# Substitutions in a nanobody against a Bacteroidales peptidyl-prolyl cis-trans isomerase

Target isomerase, possibly one domain of the full protein: MYYRKKQKRPNPYKEANEAFLEAKAREEGIVALDNGVLYKVLEKGGGTRTPTPRGIVYVHYTGRLIDGTVFDTTEGEALPALFRVNELIMGWQIALTRMHEGDTWEVYIPAKWAYGATKMDDIPAYSTLVFTMTLVKIER

Starting nanobody (VHH): EVQLVESGGGQVETGGSLRLSCQASGSVSSINAMAWFRQRPGKEREFVATIILLIDLPTYGSSVKGRFTISRDNAKSTVYLQMNSLKPEDTAVYYCYARMFLGKSWGQGTQVTVSS

Computed backbone of the complex, before any changes:
Amino acid sequence: MYYRKKQKRPNPYKEANEAFLEAKAREEGIVALDNGVLYKVLEKGGGTRTPTPRGIVYVHYTGRLIDGTVFDTTEGEALPALFRVNELIMGWQIALTRMHEGDTWEVYIPAKWAYGATKMDDIPAYSTLVFTMTLVKIER
Amino acid sequence: EVQLVESGGGQVETGGSLRLSCQASGSVSSINAMAWFRQRPGKEREFVATIILLIDLPTYGSSVKGRFTISRDNAKSTVYLQMNSLKPEDTAVYYCYARMFLGKSWGQGTQVTVSS
Repeated sequence: MYYRKKQKRPNPYKEANEAFLEAKAREEGIVALDNGVLYKVLEKGGGTRTPTPRGIVYVHYTGRLIDGTVFDTTEGEALPALFRVNELIMGWQIALTRMHEGDTWEVYIPAKWAYGATKMDDIPAYSTLVFTMTLVKIER
Repeated sequence: EVQLVESGGGQVETGGSLRLSCQASGSVSSINAMAWFRQRPGKEREFVATIILLIDLPTYGSSVKGRFTISRDNAKSTVYLQMNSLKPEDTAVYYCYARMFLGKSWGQGTQVTVSS
């Protein structure tokens, strides 16, 4: 009985999102975490506190797909968004727990730490997500 | 997906009061905060009030603090804006807004007109 290898179906979008991360990881200023999240520090804040997983934070952000399409932003909003850290996608939890108050990072989140193979409204399946994130304040 | 419907707009004399309502429907459990914004004639949309549902915390824009009160009815997924001591400069289209993680929704707006 012959064993036949299963052909992978081509998924150019998934491949492009993975290639984007591979290329990004080689760029100047990029920090690669063991879990595959990448970030670049855009501005250091003056704070010394870092959120805990059970903490509540105020965040300003802009989220983009790899082609630059914005799927959400707090730009133009009077107040930053308020979230409990451990209720967010894992890529956000990973980034926020390493940030200090006032930090602005650009964070690159592999699909496995975001929505994976699940399509969300304006976010296709297998998307790498790119965030500019400012940790405005740690509420508690 | 979340849909928002405002009601309660209308015309009122200076010094009067109005109460706006915004009912959310759809994935209402995903809503993190609800807010009111307004757009005055010839101006950009501006923040009025918000209530952060996680900690039940209202916050107000400086031009309305002390005159407007945001509140909610948890059982009905409804947020209210009680507007007291109205002035002609409060004349605007008032929009309901819902913030979700990585998403937001706007209502269609309701007109408030304050006559002198």

Every structure and binding effect described here was a computational prediction, not a measurement. Residues were numbered sequentially along each chain rather than by an antibody scheme.

The site had three parts. Target Tyr61, Phe71, Phe83, Leu88, Ile89, Trp92, Tyr115 and Phe131 formed a largely aromatic pocket, which held Phe101 and Leu102 from the binder's CDR3 loop. Beside it, target Asp72, Thr73 and Glu77 formed an acidic rim, met by binder Tyr97, Arg99, Gly103 and Lys104. A hydrophobic patch around target Leu79 and Leu82 lay against CDR2 and framework Phe47 of the binder. Each design was compared with its parent, the best design up to that point.

## Design 1: Asn32Thr, Arg99Pro, Phe101Ala

Binder Asn32 touched target Phe83 and hydrogen-bonded to the backbone of target Leu82. In CDR3, Arg99 formed salt bridges with target Asp72 and Glu77, and Phe101 sat in the pocket. Our model estimated that these substitutions greatly diminished binding.

No reliable pose emerged. Losing both a positive charge and an aromatic ring plausibly hurt, but the three effects could not be separated.

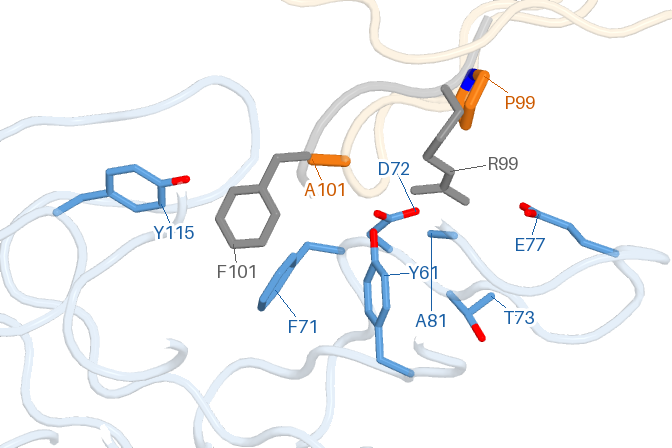
Arg99Pro and Phe101Ala laid onto the parent's pose near target Tyr61, Asp72 and Glu77, with old side chains gray, new ones orange and target residues blue. The close-ups each come from a single predicted structure, whose polar contacts are dashed; the text counts only contacts that most of the models share.

## Design 2: Met34Val, Leu57Lys

Met34 in CDR1 had no steady target contact, and Leu57 in CDR2 only grazed target Tyr58. Edited this way, the binder was predicted to bind more strongly, and it became the parent.

Val34 likewise made no steady contact, and Lys57 still just brushed target Tyr58. The contacts did not explain the gain.

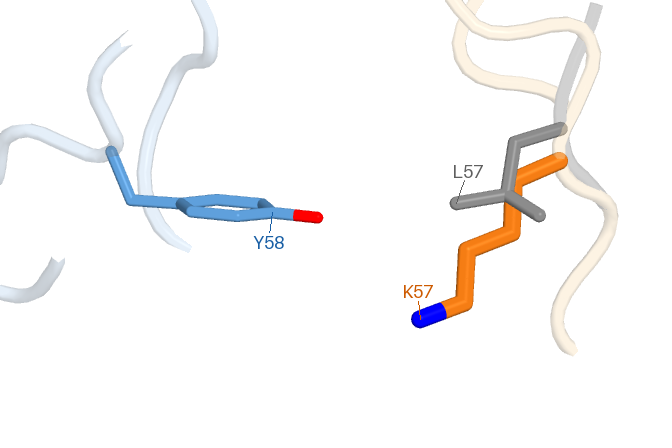
Leu57Lys beside target Tyr58.

## Design 3: Leu102Pro, Gly103Phe

Binder Leu102 lay against target Tyr61, Phe71, Tyr115 and Phe131, and its backbone hydrogen-bonded to Tyr61. The backbone of binder Gly103 bonded to target Asp72. In the modelled complex, the pair was a strongly affinity-reducing change.

Both hydrogen bonds disappeared, and Pro102 kept only target Phe71 and Tyr115. Phe103 reached target Met120, Asp121 and Ile123, and binder Phe101 gained target Tyr61 and Phe131. The new packing apparently could not replace the original fit, perhaps partly because proline has no backbone NH to donate.

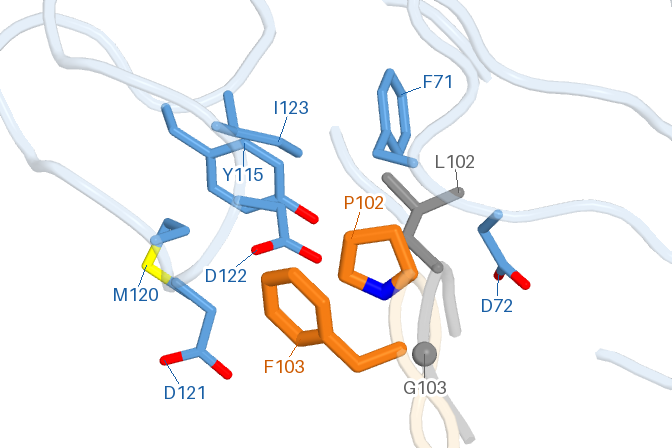
Leu102Pro and Gly103Phe with target Phe71, Asp72, Tyr115, Met120, Asp121 and Ile123.

## Design 4: Ser30Arg, Asn32Thr, Leu102Phe

In CDR1, Ser30 made no lasting contact and Asn32 touched target Phe83, while binder Leu102 occupied the pocket. According to the prediction, this variant bound worse than the parent.

Arg30 formed a salt bridge with target Asp121, and Thr32 stayed on target Phe83. Phe102 added target Ile89 and Trp92 but lost the backbone bond to Tyr61, suggesting that the larger ring shifted the loop.

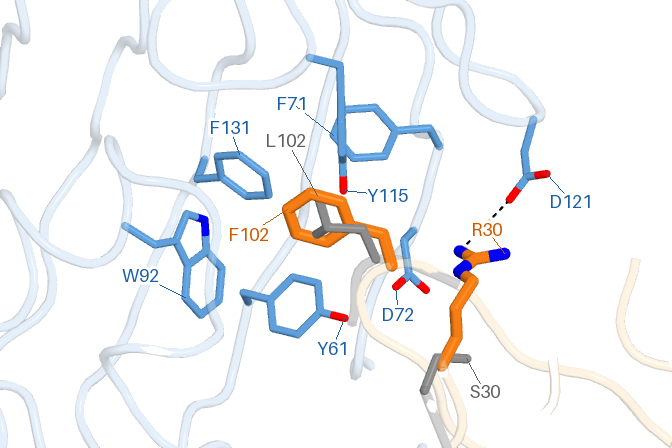
Leu102Phe and Ser30Arg with target Tyr61, Trp92 and Asp121.

## Design 5: Ile55Ser

Ile55 in CDR2 rested on Leu82, in a target strand. From what the model said, Ile55Ser likely diminished binding by a wide margin.

Ser55 held no steady contact. A small polar side chain probably could not cover the target leucine, pointing to an important hydrophobic contact outside the pocket.

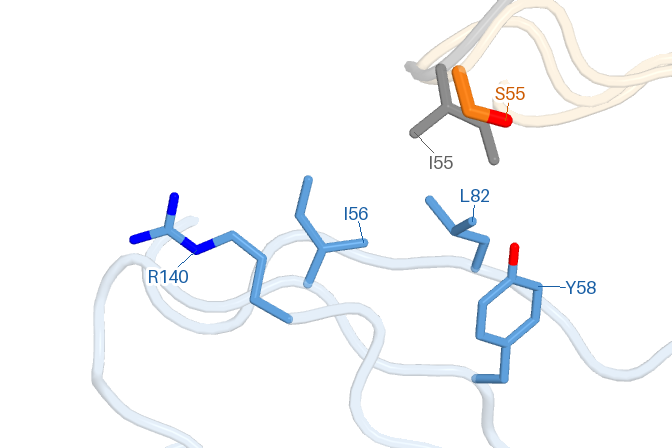
Ile55Ser near target Ile56, Tyr58, Leu82 and Arg140.

## Design 6: Ser30Arg, Arg99Lys, Leu102Gly

Binder Ser30 had no regular partner, and Leu102 sat among the pocket's rings. Binder Arg99 paired with target Asp72 and Glu77, hydrogen-bonded to Tyr61 and the Thr73 backbone, and touched Ala81. Our model estimated that the substitutions sharply weakened binding.

Arg30 found no partner, and Lys99 kept only target Tyr61 and Asp72. Gly102 lost the pocket contacts, and its backbone bonded to target Asp72 in place of binder Gly103. The vacated pocket and lysine's smaller hydrogen-bonding group may both have contributed.

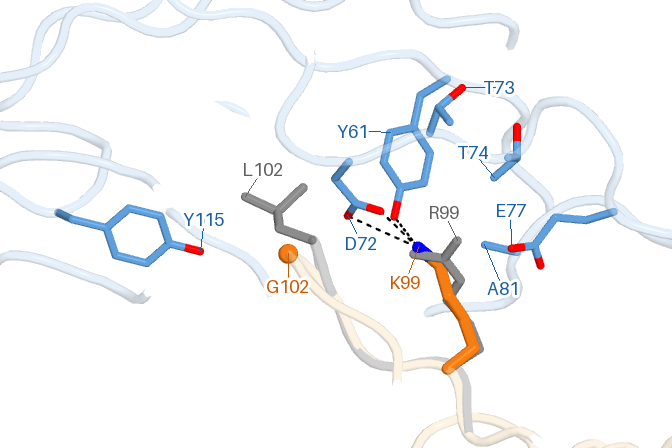
Arg99Lys and Leu102Gly with target Tyr61, Asp72, Thr73 and Glu77.

## Design 7: Leu102Phe, Gly103Ser

Binder Leu102 and Gly103 made backbone hydrogen bonds to target Tyr61 and Asp72, respectively. With both replaced, the binder was expected to bind less strongly.

Ser103 kept its bond, whereas Phe102 did not. Binder Arg99 also lost target Ala81, and binder Phe101 lost target Trp92, as though the added bulk had displaced its neighbours.

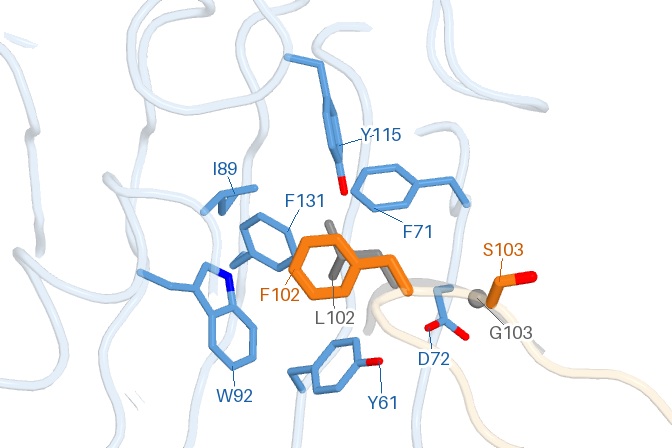
Leu102Phe and Gly103Ser with target Tyr61, Asp72, Ile89 and Trp92.

## Design 8: Phe101Pro

Binder Phe101 nestled against target Phe83, Leu88, Ile89 and Trp92. For the complex, Phe101Pro was computed to be a severely affinity-reducing change.

The binder could not be placed with confidence. Proline removed the aromatic ring and restricted the backbone, and either could have unseated CDR3.

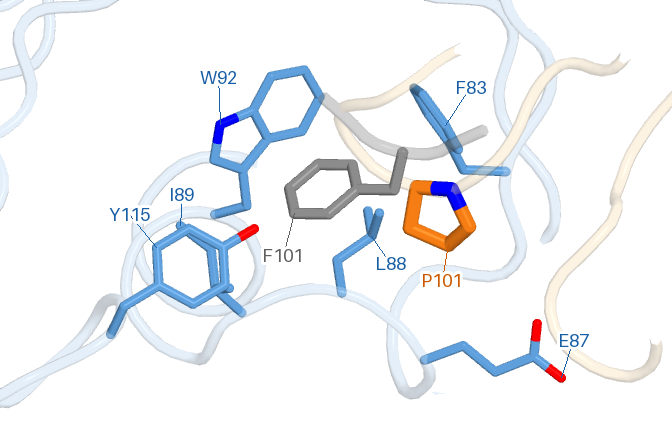
Phe101Pro with target Phe83, Leu88, Ile89 and Trp92.

## Design 9: Leu102Phe

Binder Leu102, seated in the pocket and bonded to target Tyr61, was changed alone. According to the prediction, the variant bound far worse than the parent.

Phe102 kept leucine's packing partners and added target Ile89 and Trp92, yet again lost the backbone bond. Correct seating of the backbone seemed to matter more than extra hydrophobic contact. The contacts did not clearly explain why the loss exceeded those in designs 4 and 7.

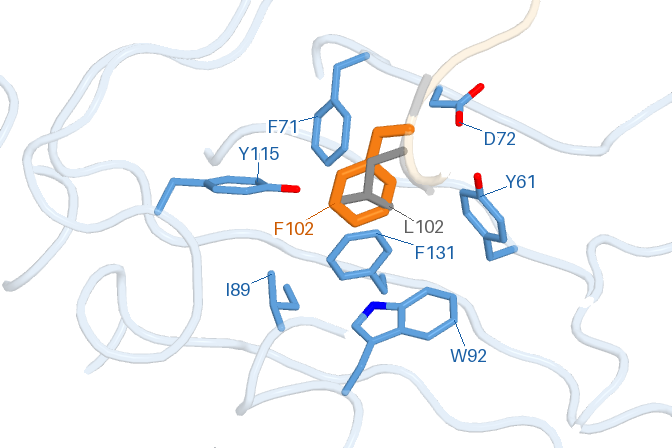
Leu102Phe with target Tyr61, Phe71, Ile89, Trp92, Tyr115 and Phe131.

## Design 10: Lys57Leu, Arg99Lys, Leu102Gly

Binder Lys57 skimmed target Tyr58, while in CDR3 Arg99 engaged the acidic rim and Leu102 the pocket. From what the model said, this combination likely reduced binding greatly.

No dependable pose was found. The result echoed design 6, which shared both CDR3 substitutions, so the effect of restoring Leu57 remained unknown.

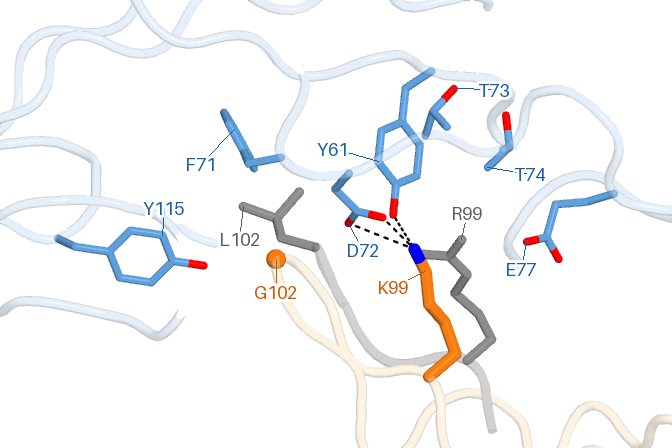
Arg99Lys and Leu102Gly near target Tyr61, Phe71, Asp72 and Glu77.

## Design 11: Leu54Val, Phe101Met

Leu54 in CDR2 touched target Ile56, Leu82 and Arg84, and binder Phe101 lay in the pocket. Our model estimated that the pair greatly diminished binding.

The pose was too uncertain to read contacts from. Both replacements were hydrophobic, so size or shape probably mattered at one position or both.

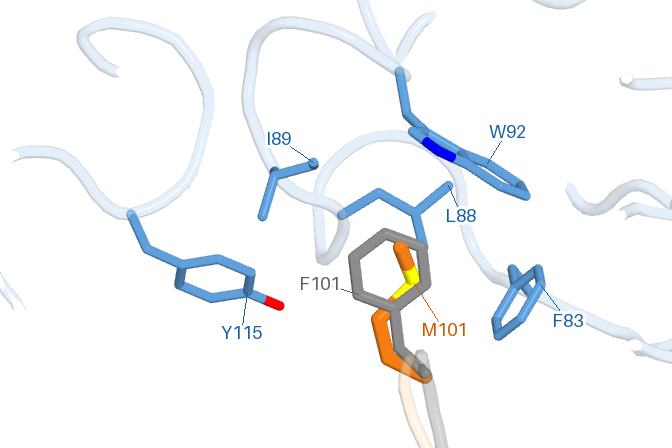
Phe101Met with target Phe83, Leu88, Ile89 and Trp92.

## Design 12: Ser30Arg, Asn32Thr, Ile52Leu

Binder Ser30 had no steady contact, Asn32 touched target Phe83, and Ile52 in CDR2 touched target Leu82. With these substitutions, the binder was predicted to bind more strongly, and it became the parent.

Arg30 remained unpaired, and Thr32 kept target Phe83. Leu52 reached target Tyr58 as well as Leu82, and binder Leu54 gained target Phe83. Leucine branches farther from the backbone than isoleucine and may have fitted the patch better, although no design isolated it.

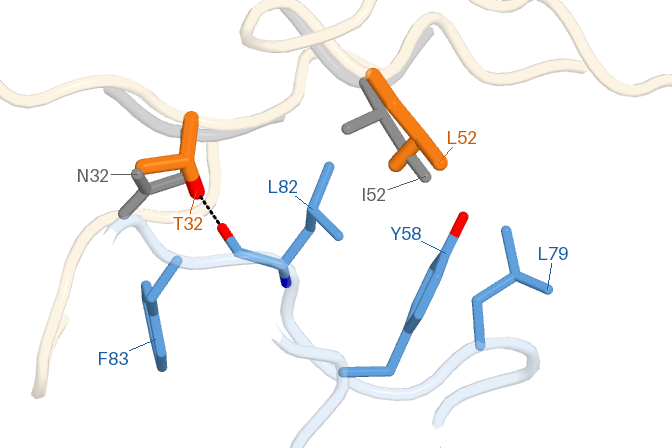
Ile52Leu and Asn32Thr with target Tyr58, Leu79, Leu82 and Phe83.

## Design 13: Gly103Ser

Binder Gly103 hydrogen-bonded through its backbone to target Asp72. In the modelled complex, Gly103Ser was an affinity-enhancing change, and it was carried forward.

Ser103 made the same bond and no new contact. Being less flexible than glycine, serine may have steadied the loop. This also suggested that the loss in design 7 came from Leu102Phe, though the parents differed.

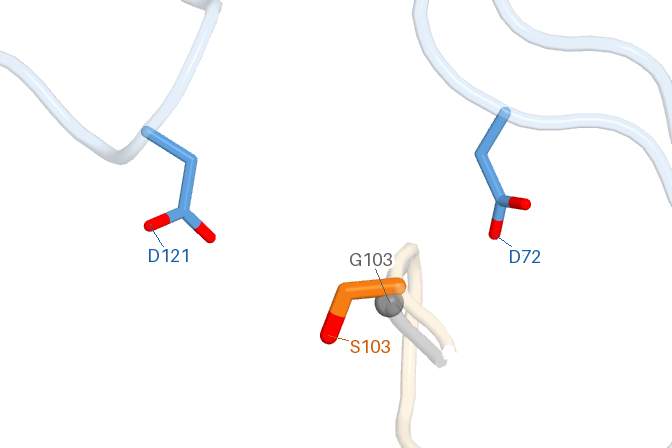
Gly103Ser with target Asp72 and Asp121.

## Design 14: Thr32Ser, Tyr97His, Leu102Tyr

Binder Thr32 touched target Phe83, and binder Tyr97 hydrogen-bonded to target Glu77. In this parent, the pocket contacts of Leu102 also included target Trp92. According to the prediction, the variant bound worse than the parent.

Ser32 kept its contact, but His97 hardly reached target Glu77. Tyr102 lost the backbone bond and touched only target Tyr115. Histidine was probably too short for the rim, and tyrosine too large for its place in the pocket.

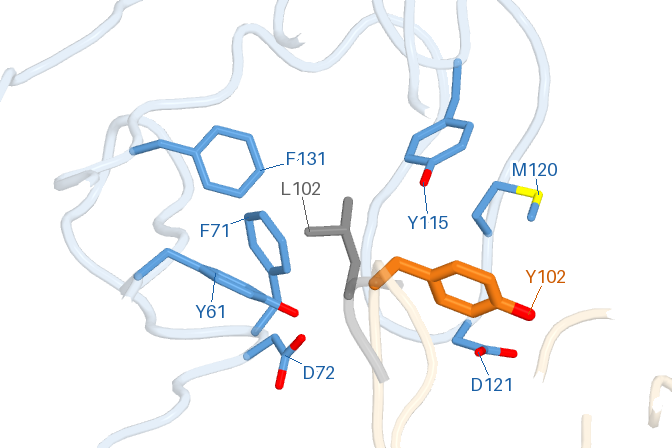
Leu102Tyr with target Tyr61, Phe71, Tyr115 and Phe131.

## Design 15: Pro58Thr, Leu102Phe

Pro58 in CDR2 made no persistent contact, while binder Leu102 held the pocket. From what the model said, the pair likely caused a large drop in binding.

Thr58 found no partner either. Phe102 traded target Phe71 for Ile89 and again lost the bond to Tyr61, the likeliest cause. Binder Glu1 no longer sat near the like-charged target Asp121, but any relief was evidently too small.

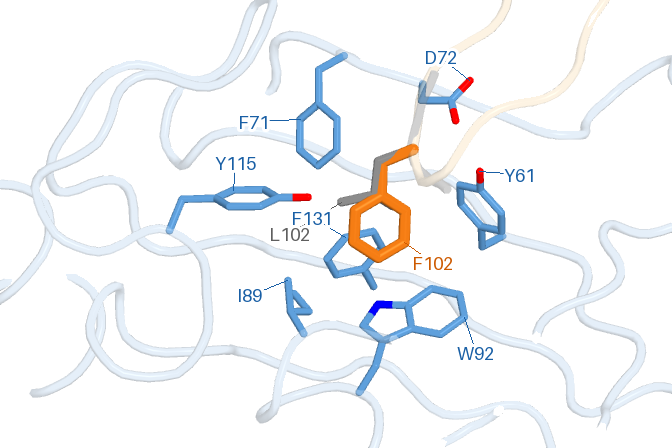
Leu102Phe near target Tyr61, Phe71, Ile89 and Trp92.

## Design 16: Thr50Val, Leu52Thr, Leu102Gly

In CDR2, Thr50 touched target Leu79 and Leu52 covered target Tyr58 and Leu82, while binder Leu102 sat in the pocket. So edited, the binder was expected to bind much less strongly.

Val50 kept its contact, and binder Tyr97 gained packing against target Glu77, but Thr52 lost both partners. Gly102 made backbone bonds to target Tyr61 and Asp72 with no side chain to pack. Lost hydrophobic contact at both patch and pocket probably outweighed those bonds.

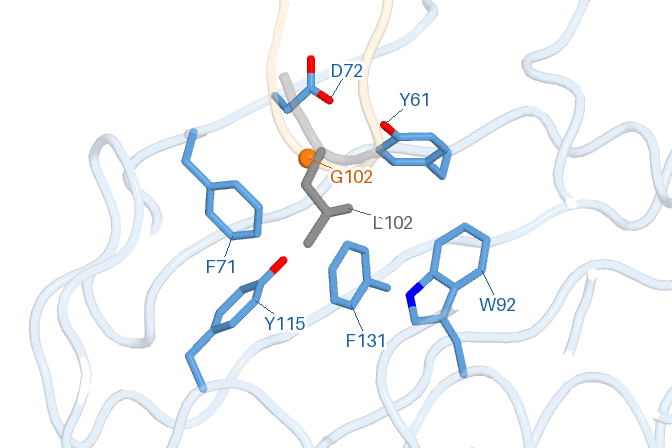
Leu102Gly with target Tyr61, Asp72, Trp92 and Phe131.

## Design 17: Ile55Pro, Leu102Tyr, Ser103Arg

Binder Ile55 lay against target Leu82 and Glu139, and binder Leu102 and Ser103 bonded to target Tyr61 and Asp72. For the complex, this combination was computed to be strongly affinity-reducing.

No trustworthy pose was obtained. Earlier results made positions 55 and 102 plausible causes, while the part played by Arg103 was unknown.

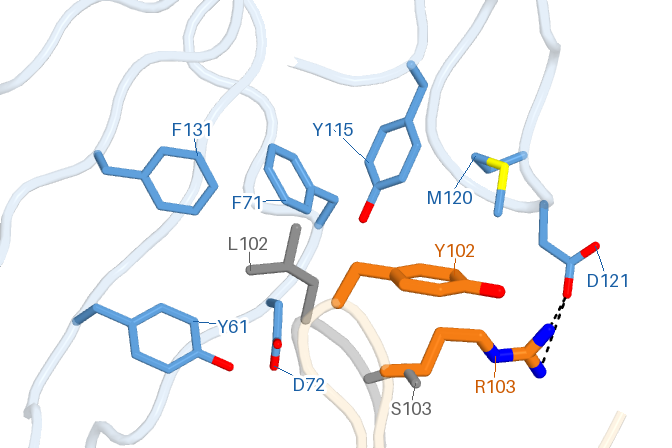
Leu102Tyr and Ser103Arg with target Tyr61, Asp72, Tyr115 and Asp121.

## The final design

Design 13 was the best overall: EVQLVESGGGQVETGGSLRLSCQASGSVSRITAVAWFRQRPGKEREFVATILLLIDKPTYGSSVKGRFTISRDNAKSTVYLQMNSLKPEDTAVYYCYARMFLSKSWGQGTQVTVSS

It carried Ser30Arg, Asn32Thr, Met34Val, Ile52Leu, Leu57Lys and Gly103Ser. Its interface was modelled with confidence, and it was predicted to bind far better than the starting nanobody.

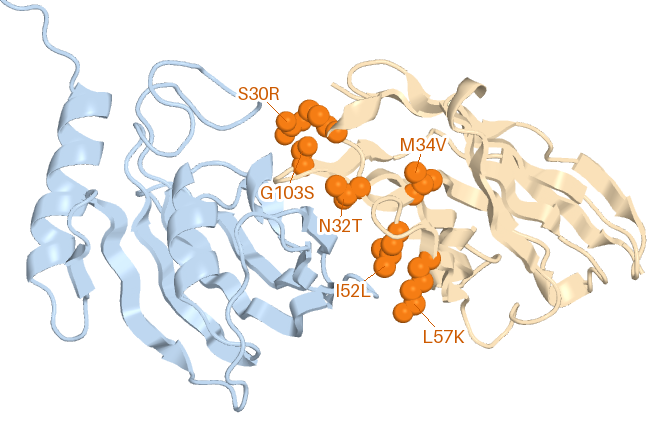
The whole final complex, with the target pale blue, the binder pale orange and side chains that differ from the start as orange spheres.

## What this target wants from a binder

In the aromatic pocket, the predictions favored phenylalanine at binder position 101 and leucine at 102. Of the residues tried at 102, only leucine combined side-chain packing with the backbone hydrogen bond to target Tyr61. At the acidic rim, they favored arginine at 99 and tyrosine at 97, though neither was changed alone, and serine over glycine at 103. Binder Lys104 also paired with target Glu77 but was never varied.

Over the patch around target Leu82, the predictions favored large aliphatic side chains on the binder: Leu52, Leu54 and, most clearly, Ile55. The gains came from designs that changed surrounding positions and left binder Arg99, Phe101 and Leu102 intact.

The changes to avoid, on the evidence of single substitutions, were serine at binder position 55, proline at 101 and phenylalanine at 102. Designs with alanine or methionine at 101, or glycine, proline or tyrosine at 102, were also disfavored, always alongside other substitutions. Reaching more of the pocket did not improve predicted binding when it cost the backbone hydrogen bond.